User: The target is recombination endonuclease VII: MARFKECFKCKTVQPLTEFYKHQAMADGHLNKCKTCTKNDVATHRLQNIEKIRAYDRRRAKLPKRAKAAQEISAAWKQADKRRMKAHNAVARALKAGKLVRQPCIRCGKQKSIAHHEDYDYSLKVMWLCQPCHKQRHKELNASSF
The starting antibody Fv, numbered sequentially along each chain, is: VH: QVQLVQSGAEVKKPGSSVKVSCKASGGSVKKSVISWVRQAPGQGLEWMGWILPSKGLTNYAQKFQGRVIITADESSNTAYMELNSLKSEDTAVYYCAKLTLLKSKDKKDGPSTNVLIWGQGTMVTVSS VL: DIVLTQTPLSLPVSLGDQASISCRSSQSLLDSDGDSYLHWYLQKPGQSPKLLIYKASNRESGVPDRFSGSGSGTDFTLKISRVEAEDLGVYFCSQISTDGPFTFGAGTKLELK

Predicted complex (target, then binder):
Amino acid sequence: MARFKECFKCKTVQPLTEFYKHQAMADGHLNKCKTCTKNDVATHRLQNIEKIRAYDRRRAKLPKRAKAAQEISAAWKQADKRRMKAHNAVARALKAGKLVRQPCIRCGKQKSIAHHEDYDYSLKVMWLCQPCHKQRHKELNASSF
Amino acid sequence: QVQLVQSGAEVKKPGSSVKVSCKASGGSVKKSVISWVRQAPGQGLEWMGWILPSKGLTNYAQKFQGRVIITADESSNTAYMELNSLKSEDTAVYYCAKLTLLKSKDKKDGPSTNVLIWGQGTMVTVSS
Amino acid sequence: DIVLTQTPLSLPVSLGDQASISCRSSQSLLDSDGDSYLHWYLQKPGQSPKLLIYKASNRESGVPDRFSGSGSGTDFTLKISRVEAEDLGVYFCSQISTDGPFTFGAGTKLELK
């Protein structure tokens, strides 16, 4: 039966068709209207993206991490400029939308990191979660001799 | 408690228009469905349409489509019904009614029930 | 459209009589929750309608217990166990739908003999 229902979030009385269906509900529809549901999903996506971006920015700026990276980077730059060039290419491609982050290829976790097997192919990356990325580096270090 | 106070009685000539106001107190017109229902002398109740201001939605009875305009002003918490091209058969008491949700005392987890709380009515007389 | 047919249209009574009013719906008003969404209003002379009964049998706050509603689906009854002078007026059954017109029974005038 077509009835009006109040959204518990916006407190607006609306036709039942403005609420998504749900079998477990007594009237067969959710208590949050479609508009509020769509807005909450969109807001959550935006907040999650900004949290990830803010975290990455803070990690890059941490004095302890930045100082250690500067010292290691000076030695690194003298040893292999190709590695730095490949990392910069990936960062630009992600920013431009030409490269899209994918779930970890080993375990399927959503949080993944771009891993290079060969720095001469700067956009040819393997997406790995942090534990799988660490393990891959251990494997590579053990064989690099 | 929600109260609906309507504008005063009007006497109109055929072919003219009338705009009846309905001011709500104790509740929000913007967040509510406001319906208009009329009653000709000695006759039953006839639904004219409703408005849901928060969604910009209106629904008009087929009989009144093209002649009735239902609007709301959120700043004054007032709904309006305008009926155009008046005829003598439009002589009636015009009611605004706010859709109210009642929760069942028997089933506290059940869905709310849709019922109407009525304004005092506005007599509109159409005569030459 | 859902048509509500009330009988009788006029109900002459003496004070203290029992009164019974029927409302028949052209379509079932029974919902999947087991409730029937038919409502009763009283319009006293010179006044706007006031809610008496909602969902077939639930009395609104302040309504005396001499009023009772019953029925399900398509057939509904409003009963007054002992009519008082303040009960005189026109009784309407009503249903509300979002995808169709709000509809009302034609009314039953409860009046003194």
């Amino acid at each position: 039966m077509a009835r009006f229902k109040e959204c518990f979030k916006c407190k607006t009385v609306q036709p039942l068709t403005e609420f998504y269906k749900h079998q477990a509900m007594a009237d067969g529809h959710l208590n949050k209207c479609k508009t509020c549901t769509k807005n909450d999903v969109a807001t959550h996506r935006l907040q999650n993206i900004e949290k990830i971006r803010a975290y990455d920015r803070r990690r890059a700026k941490l004095p302890k991490r930045a100082k250690a990276a500067q010292e290691i980077s000076a030695a690194w730059k003298q040893a292999d400029k190709r590695r730095m060039k490949a990392h910069n290419a990936v960062a630009r491609a992600l920013k431009a939308g030409k490269l899209v982050r994918q779930p970890c290829i080993r375990c399927g976790k959503q949080k993944s990191i771009a891993h290079h097997e060969d720095y001469d192919y700067s956009l040819k990356v393997m997406w790995l979660c942090q534990p799988c990325h660490k393990q891959r580096h251990k494997e590579l270090n053990a064989s690099s001799f | 408690q929600v109260q609906l106070v309507q504008s005063g009685a009007e006497v109109k000539k055929p072919g003219s228009s009338v705009k009846v106001s309905c001011k709500a107190s104790g509740g929000s017109v913007k967040k509510s469905v406001i319906s208009w229902v009329r009653q000709a002398p000695g006759q039953g109740l006839e639904w004219m349409g409703w408005i849901l201001p928060s969604k910009g939605l209106t629904n008009y009875a087929q009989k009144f489509q093209g002649r009735v305009i239902i609007t709301a002003d959120e700043s004054s918490n007032t709904a309006y019904m305008e009926l155009n091209s008046l005829k003598s058969e439009d002589t009636a008491v015009y009611y605004c009614a706010k859709l109210t949700l009642l929760k069942s005392k028997d089933k506290k987890d059940g869905p709310s029930t849709n019922v109407l709380i009525w304004g005092q009515g506005t007599m509109v007389t159409v005569s030459s | 459209d859902i048509v509500l047919t009330q009988t009788p249209l006029s109900l002459p009574v003496s004070l203290g009589d029992q009164a019974s009013i029927s409302c028949r719906s052209s379509q079932s008003l029974l919902d999947s929750d087991g409730d029937s969404y038919l409502h009763w209003y009283l319009q006293k002379p010179g006044q706007s309608p006031k809610l008496l009964i909602y969902k077939a049998s639930n009395r609104e706050s302040g309504v005396p217990d001499r009023f009772s509603g019953s029925g399900s689906g398509t057939d509904f009854t409003l009963k007054i166990s002992r009519v008082e002078a303040e009960d005189l007026g026109v009784y309407f059954c009503s249903q509300i739908s979002t995808d169709g017109p709000f509809t009302f029974g034609a009314g039953t005038k409860l009046e003194l003999k």

Model: All structures and binding effects here are computed estimates, untested by experiment.

User: The first trial puts arginine in place of VH Lys31, glutamine in place of VH Leu52 and valine in place of VH Thr100. Lys31 touches target Thr12 and hydrogen-bonds to Val13, backbone to backbone; Leu52 lies against target Val13 and Gln14; Thr100 has no steady contact. Would these strengthen the grip?

Model: Yes, predicted binding strengthens, and this becomes the template, the design to beat. Arg31 keeps lysine's contacts and adds target Lys11, Gln52 only grazes the target, and Val100 stays clear. VH Val33 and Trp50 gain target Val13 and Pro15, suggesting snugger seating, though no single replacement can be credited.

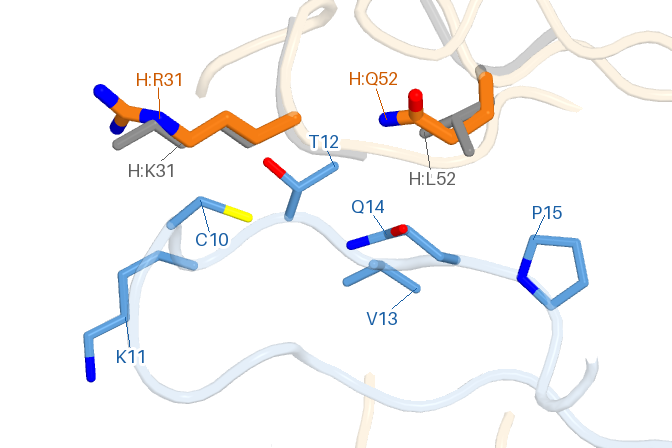
Arginine at VH 31 and glutamine at VH 52 near target Lys11 to Gln14, with old side chains gray, new ones orange and the target blue. In every panel, a dashed line is a polar contact in that particular model; the text follows the consensus of the predictions, so the two can differ.

User: Consider arginine in place of VH Leu99, histidine in place of VL Asp31 and glutamate in place of VL Asp99. These positions respectively pack against target Phe4, form a salt bridge with Arg3 and brush Ala2. Does binding rise, fall or hold?

Model: Predicted binding falls sharply, with no reliable pose. Placing a charge beside Phe4's ring and removing Arg3's acidic partner are both plausible causes.

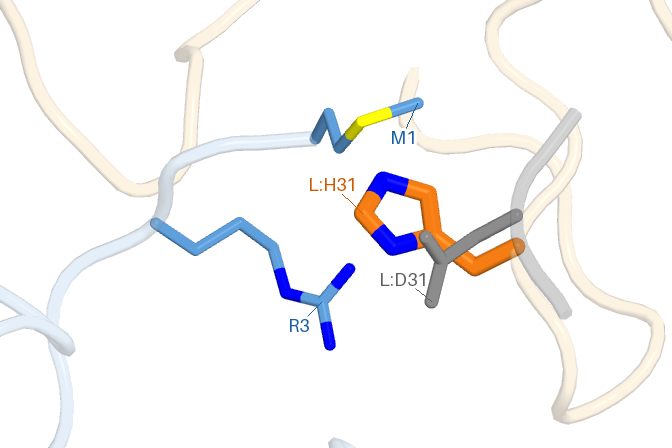
Histidine at VL 31, overlaid on the template's pose near target Met1 and Arg3.

User: What do serine in place of VH Gly110 and serine in place of VL Thr98 do to the complex? Gly110 has no lasting contact; Thr98 bonds to target Ala2's backbone and touches Ala2, Arg3, Phe4 and Pro15.

Model: They strengthen it in the model, and both join the template. Ser110 stays clear, while Ser98 keeps the Ala2 bond and adds one to Arg3's backbone. Shedding a methyl group may let its hydroxyl approach more closely.

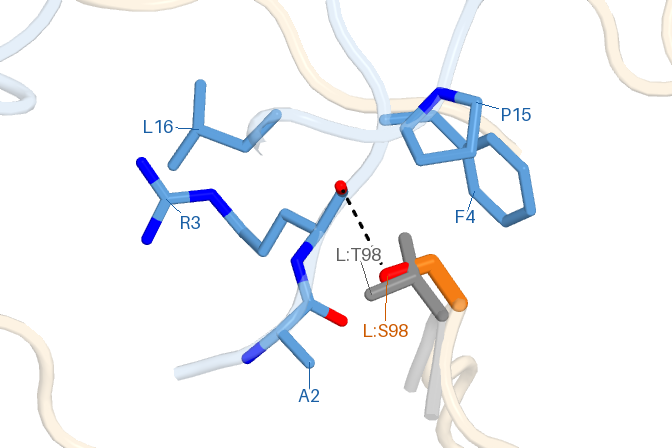
Serine at VL 98 beside target Ala2, Arg3, Phe4 and Pro15.

User: Would glutamine in place of VH Leu101, which touches target Glu6, and alanine in place of VL Ile96, which touches target Phe4, tighten the grip?

Model: No, the predicted grip weakens. Gln101 still meets Glu6, but Ala96 hardly reaches Phe4, probably leaving a gap in the ring's hydrophobic surroundings.

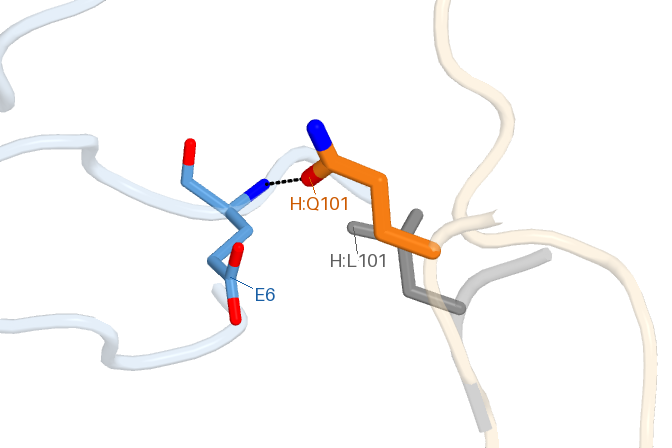
Glutamine at VH 101 beside target Glu6.

User: Consider alanine in place of VH Gln52, now against target Thr12, and aspartate in place of VL Tyr37, against target Met1 and Arg3. How does binding respond?

Model: It holds in the prediction, and the template stays. Ala52 skims target Val13 and Pro15, while Asp37 forms a salt bridge with Arg3 that may offset the lost aromatic packing.

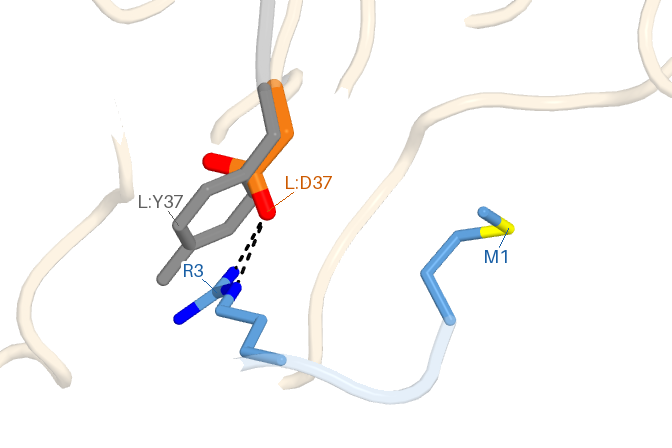
Aspartate at VL 37 near target Met1 and Arg3.

User: What do lysine in place of VH Arg31 and proline in place of VH Ser112 do? Arg31 touches target Lys11 and bonds to Val13; Ser112 lacks a steady contact.

Model: Nothing notable to predicted binding. Pro112 stays clear, and Lys31 loses Lys11 but keeps the backbone bond, which may matter more.

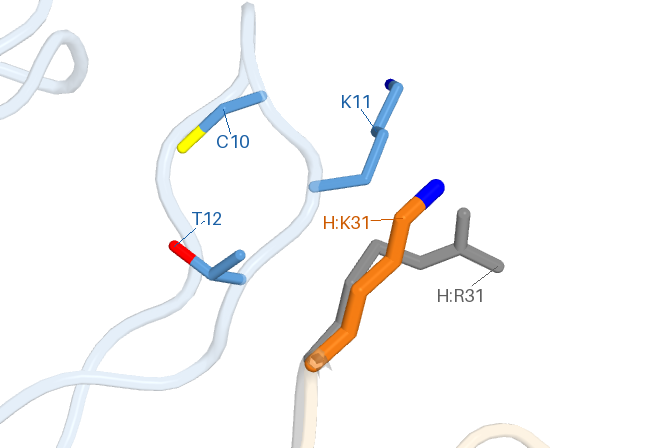
Lysine at VH 31 near target Cys10, Lys11 and Thr12.

User: Would lysine in place of that same VH Arg31 strengthen binding alongside leucine in place of VH Gln52, which touches target Thr12?

Model: No, modeled binding weakens. Leu52 packs against target Thr12 and Gln14, but Lys31 loses its backbone bond. Since lysine was just tolerated, suspicion falls on the branched leucine, which may disturb how this stretch sits.

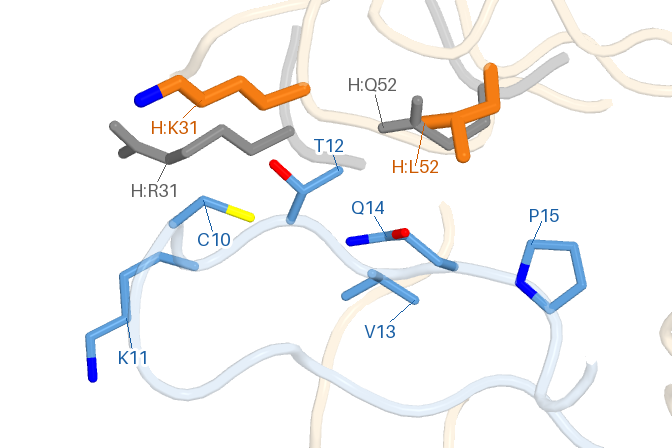
Lysine at VH 31 and leucine at VH 52 along target Cys10 to Pro15.

User: Consider glycine in place of VH Ser54, which grazes target Thr12, and methionine in place of VH Leu57, which rests on target Pro15 and Glu18. Is binding raised, lowered or preserved?

Model: Raised, by prediction, so both enter the template. Gly54 has no steady contact, Met57 keeps leucine's partners, and VH Arg31 gains target Thr12. Flexible methionine may fit better, or glycine may relax the loop.

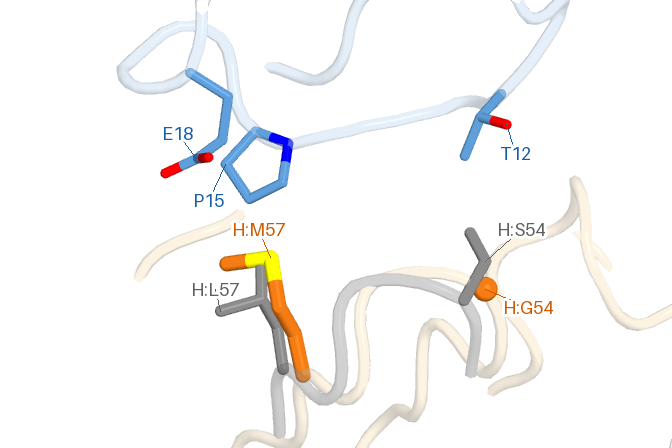
Glycine at VH 54 and methionine at VH 57 near target Thr12, Pro15 and Glu18.

User: What happens in VL with glutamine in place of Asp31, glycine in place of Tyr37 and glycine in place of Ser98? Asp31 and Tyr37 contact target Met1 and Arg3; Ser98 bonds to the target's Ala2 and Arg3 backbone.

Model: The modeled complex weakens and the pose shifts. Gln31 keeps Met1 without the Arg3 salt bridge, Gly37 loses contact, and Gly98 loses its bonds. Together they probably loosen the target's N-terminus.

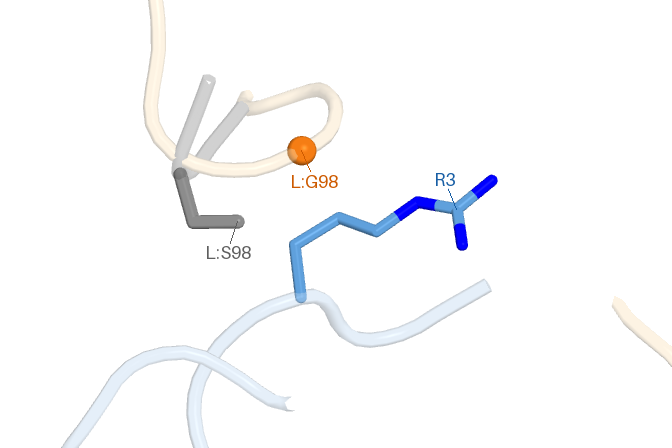
Glycine at VL 98 near target Arg3, with the template overlaid on the new pose.

User: Would phenylalanine in place of VH Val33, aspartate in place of VL Tyr37 and valine in place of VL Ser97 strengthen the grip? Val33 touches target Phe4 and Val13, Tyr37 touches Met1 and Arg3, and Ser97 skims Ala2 and Phe4.

Model: No, predicted binding is far weaker, and no trustworthy pose emerges. Asp37 was tolerated earlier, so crowding near Phe4 by Phe33 or Val97 seems likelier.

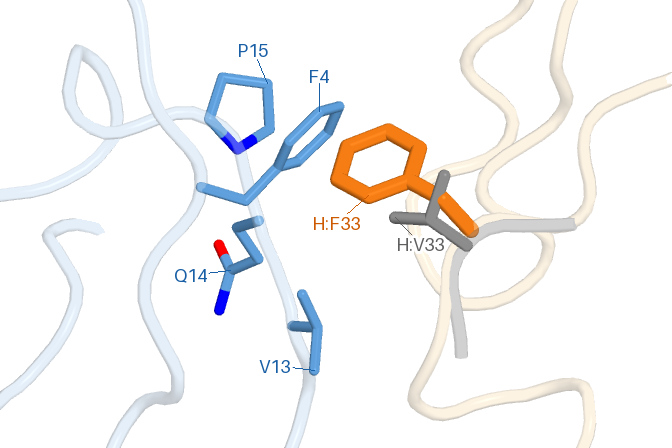
Phenylalanine at VH 33, overlaid on the template's pose near target Phe4 and Val13.

User: Consider, in VL, threonine in place of Ser97, glycine in place of Ser98 and tyrosine in place of Phe102. Ser97 grazes target Ala2 and Phe4, Ser98 bonds to the target backbone, and Phe102 packs against Phe4. Which way does binding go?

Model: Down, in the model. Thr97 only brushes target Arg3, Gly98 again loses its bonds, and Tyr102 leaves Phe4. New target contacts from VH Leu101 apparently cannot compensate.

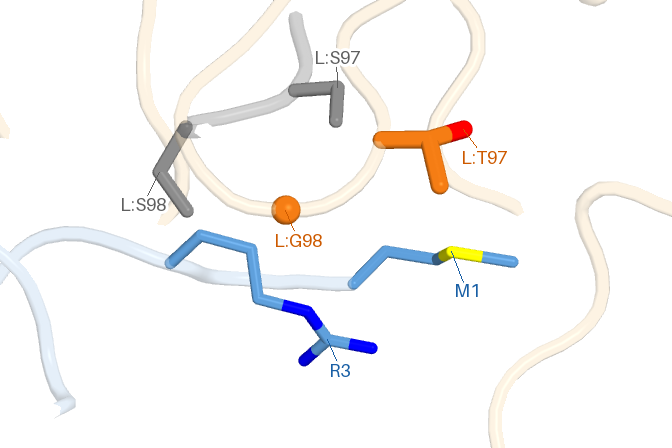
Threonine at VL 97 and glycine at VL 98 near target Met1 and Arg3, with the template overlaid on the new pose.

User: What do asparagine in place of VH Asp106 and alanine in place of VH Thr113 do? Neither position steadily touches the target.

Model: They strengthen the predicted complex and are carried into the template. Both remain out of contact, and although VH Leu101 gains target Lys5, the contacts offer no clear explanation.

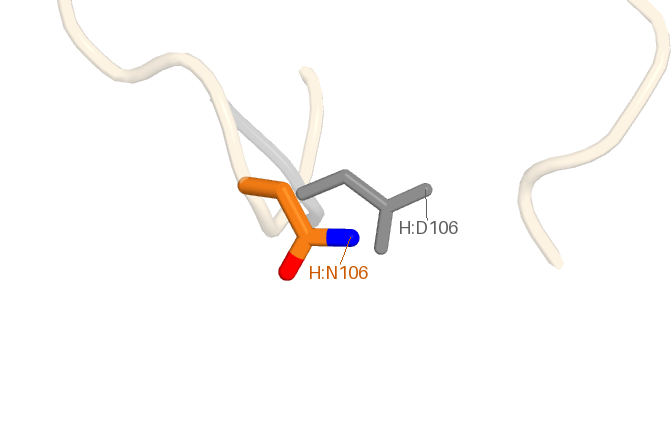
Asparagine at VH 106, with no target residue close enough to draw.

User: Would leucine in place of VH Val33, against target Phe4 and Val13, and leucine in place of VH Gln52, against target Thr12, improve the grip?

Model: No, the computed grip weakens. Leu33 keeps Phe4 but loses Val13. Leu52 meets Val13 and Pro15 while VH Trp50 loses Pro15, suggesting that the leucines displace useful packing.

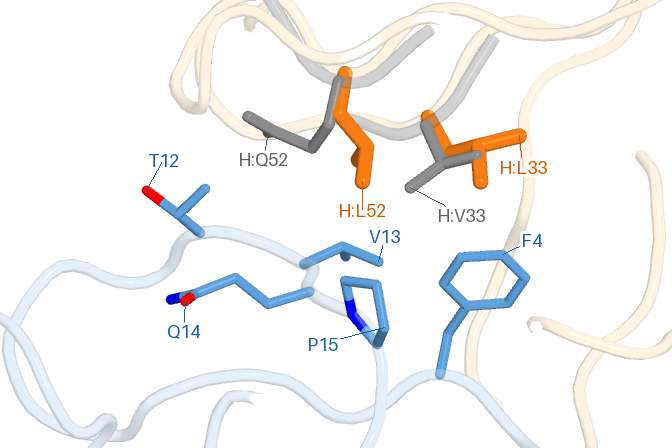
Leucines at VH 33 and 52 near target Phe4 and Thr12 to Pro15.

User: Consider valine in place of VL Leu30, which brushes target Met1, and tyrosine in place of VL Phe102, against target Phe4. Does binding change?

Model: It is predicted to stay level, leaving the template unchanged. Val30 still brushes Met1, and Tyr102 only grazes Phe4. Tyrosine's tolerance here points to Gly98 or Thr97 in the earlier loss.

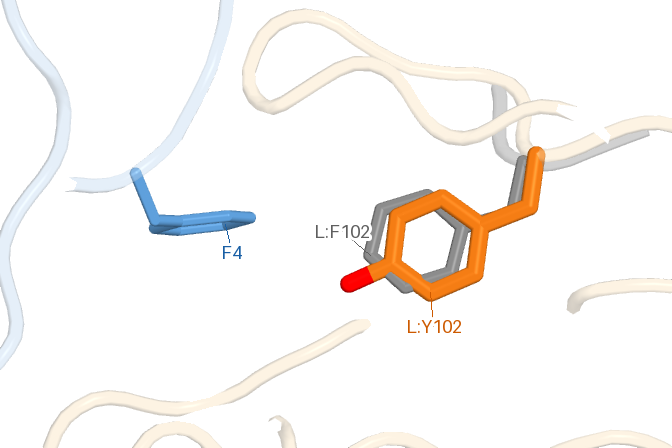
Tyrosine at VL 102 beside target Phe4.

User: What do leucine in place of VH Gln52 and methionine in place of VH Leu99 do? The old residues touch target Thr12 and Phe4, respectively.

Model: They weaken the modeled complex. Met99 keeps Phe4, and Leu52 spans target Thr12 to Gln14, but VH Lys55 loses Thr12. Leucine at 52 again accompanies a loss, perhaps by disturbing its neighbors.

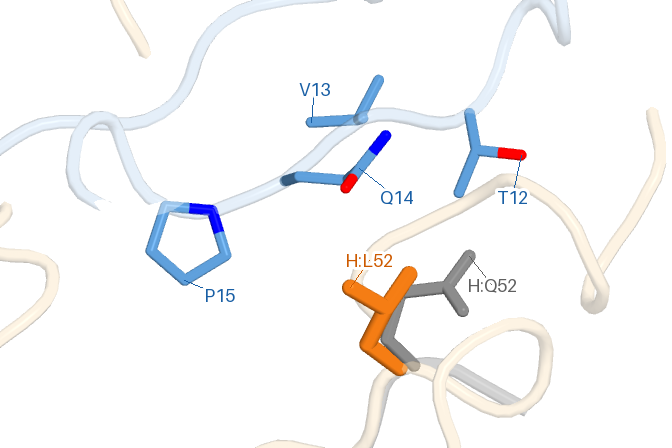
Leucine at VH 52 near target Thr12 to Pro15, with the template overlaid on the new pose.

User: Would histidine in place of VH Asn114 and leucine in place of VL Ser28 strengthen binding? Asn114 touches target Phe4 and bonds to its backbone; Ser28 has no regular contact.

Model: No, predicted binding weakens. Leu28 stays clear, and His114 keeps the bond and adds target Arg3. However, VH Pro111 loses target Ala26 and VL Asp31 loses Met1, so the larger ring may nudge the loops.

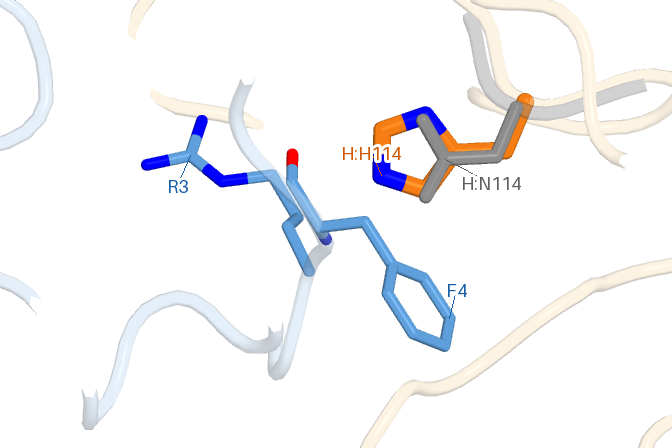
Histidine at VH 114 near target Arg3 and Phe4, with the template overlaid on the new pose.

User: Which design is best overall, and what does this target want?

Model: The template that gained VH Asn106 and Ala113 is predicted to bind far better than the start, with moderate confidence in its interface: VH: QVQLVQSGAEVKKPGSSVKVSCKASGGSVKRSVISWVRQAPGQGLEWMGWIQPGKGMTNYAQKFQGRVIITADESSNTAYMELNSLKSEDTAVYYCAKLVLLKSKNKKDSPSANVLIWGQGTMVTVSS VL: DIVLTQTPLSLPVSLGDQASISCRSSQSLLDSDGDSYLHWYLQKPGQSPKLLIYKASNRESGVPDRFSGSGSGTDFTLKISRVEAEDLGVYFCSQISSDGPFTFGAGTKLELK

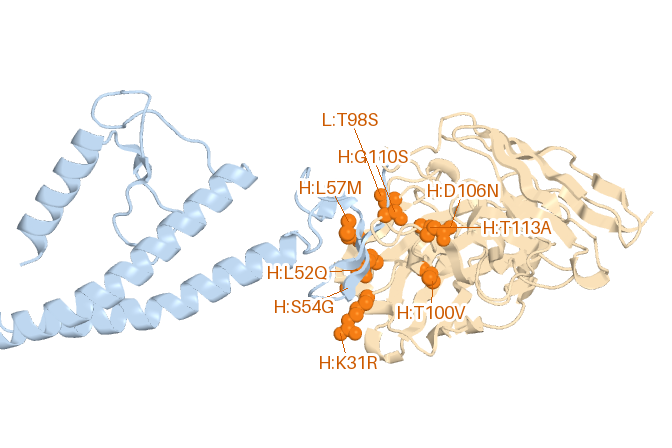
The final complex, with the target pale blue, the binder pale orange and changed side chains as orange spheres.

The predictions favor enclosing target Phe4 with hydrophobic side chains at VH Val33, Trp50 and Leu99 and VL Ile96 and Phe102, while compact VH Asn114 bonds to its backbone. The target's N-terminus suits acidic VL Asp31 opposite Arg3, tyrosine or aspartate at VL 37, and a small hydroxyl at VL Ser98. Along the target's Lys11 to Glu18, they favor VH Arg31 with its backbone bond, polar Gln52, Lys55 hydrogen-bonding to target Gln14 and Thr35, and flexible Met57 beside Gly54.

Though each was tried only alongside other replacements, the predictions argue against leucine at VH 52, glycine at VL 98, losing the acid at VL 31, and extra bulk, charge or gaps around target Phe4.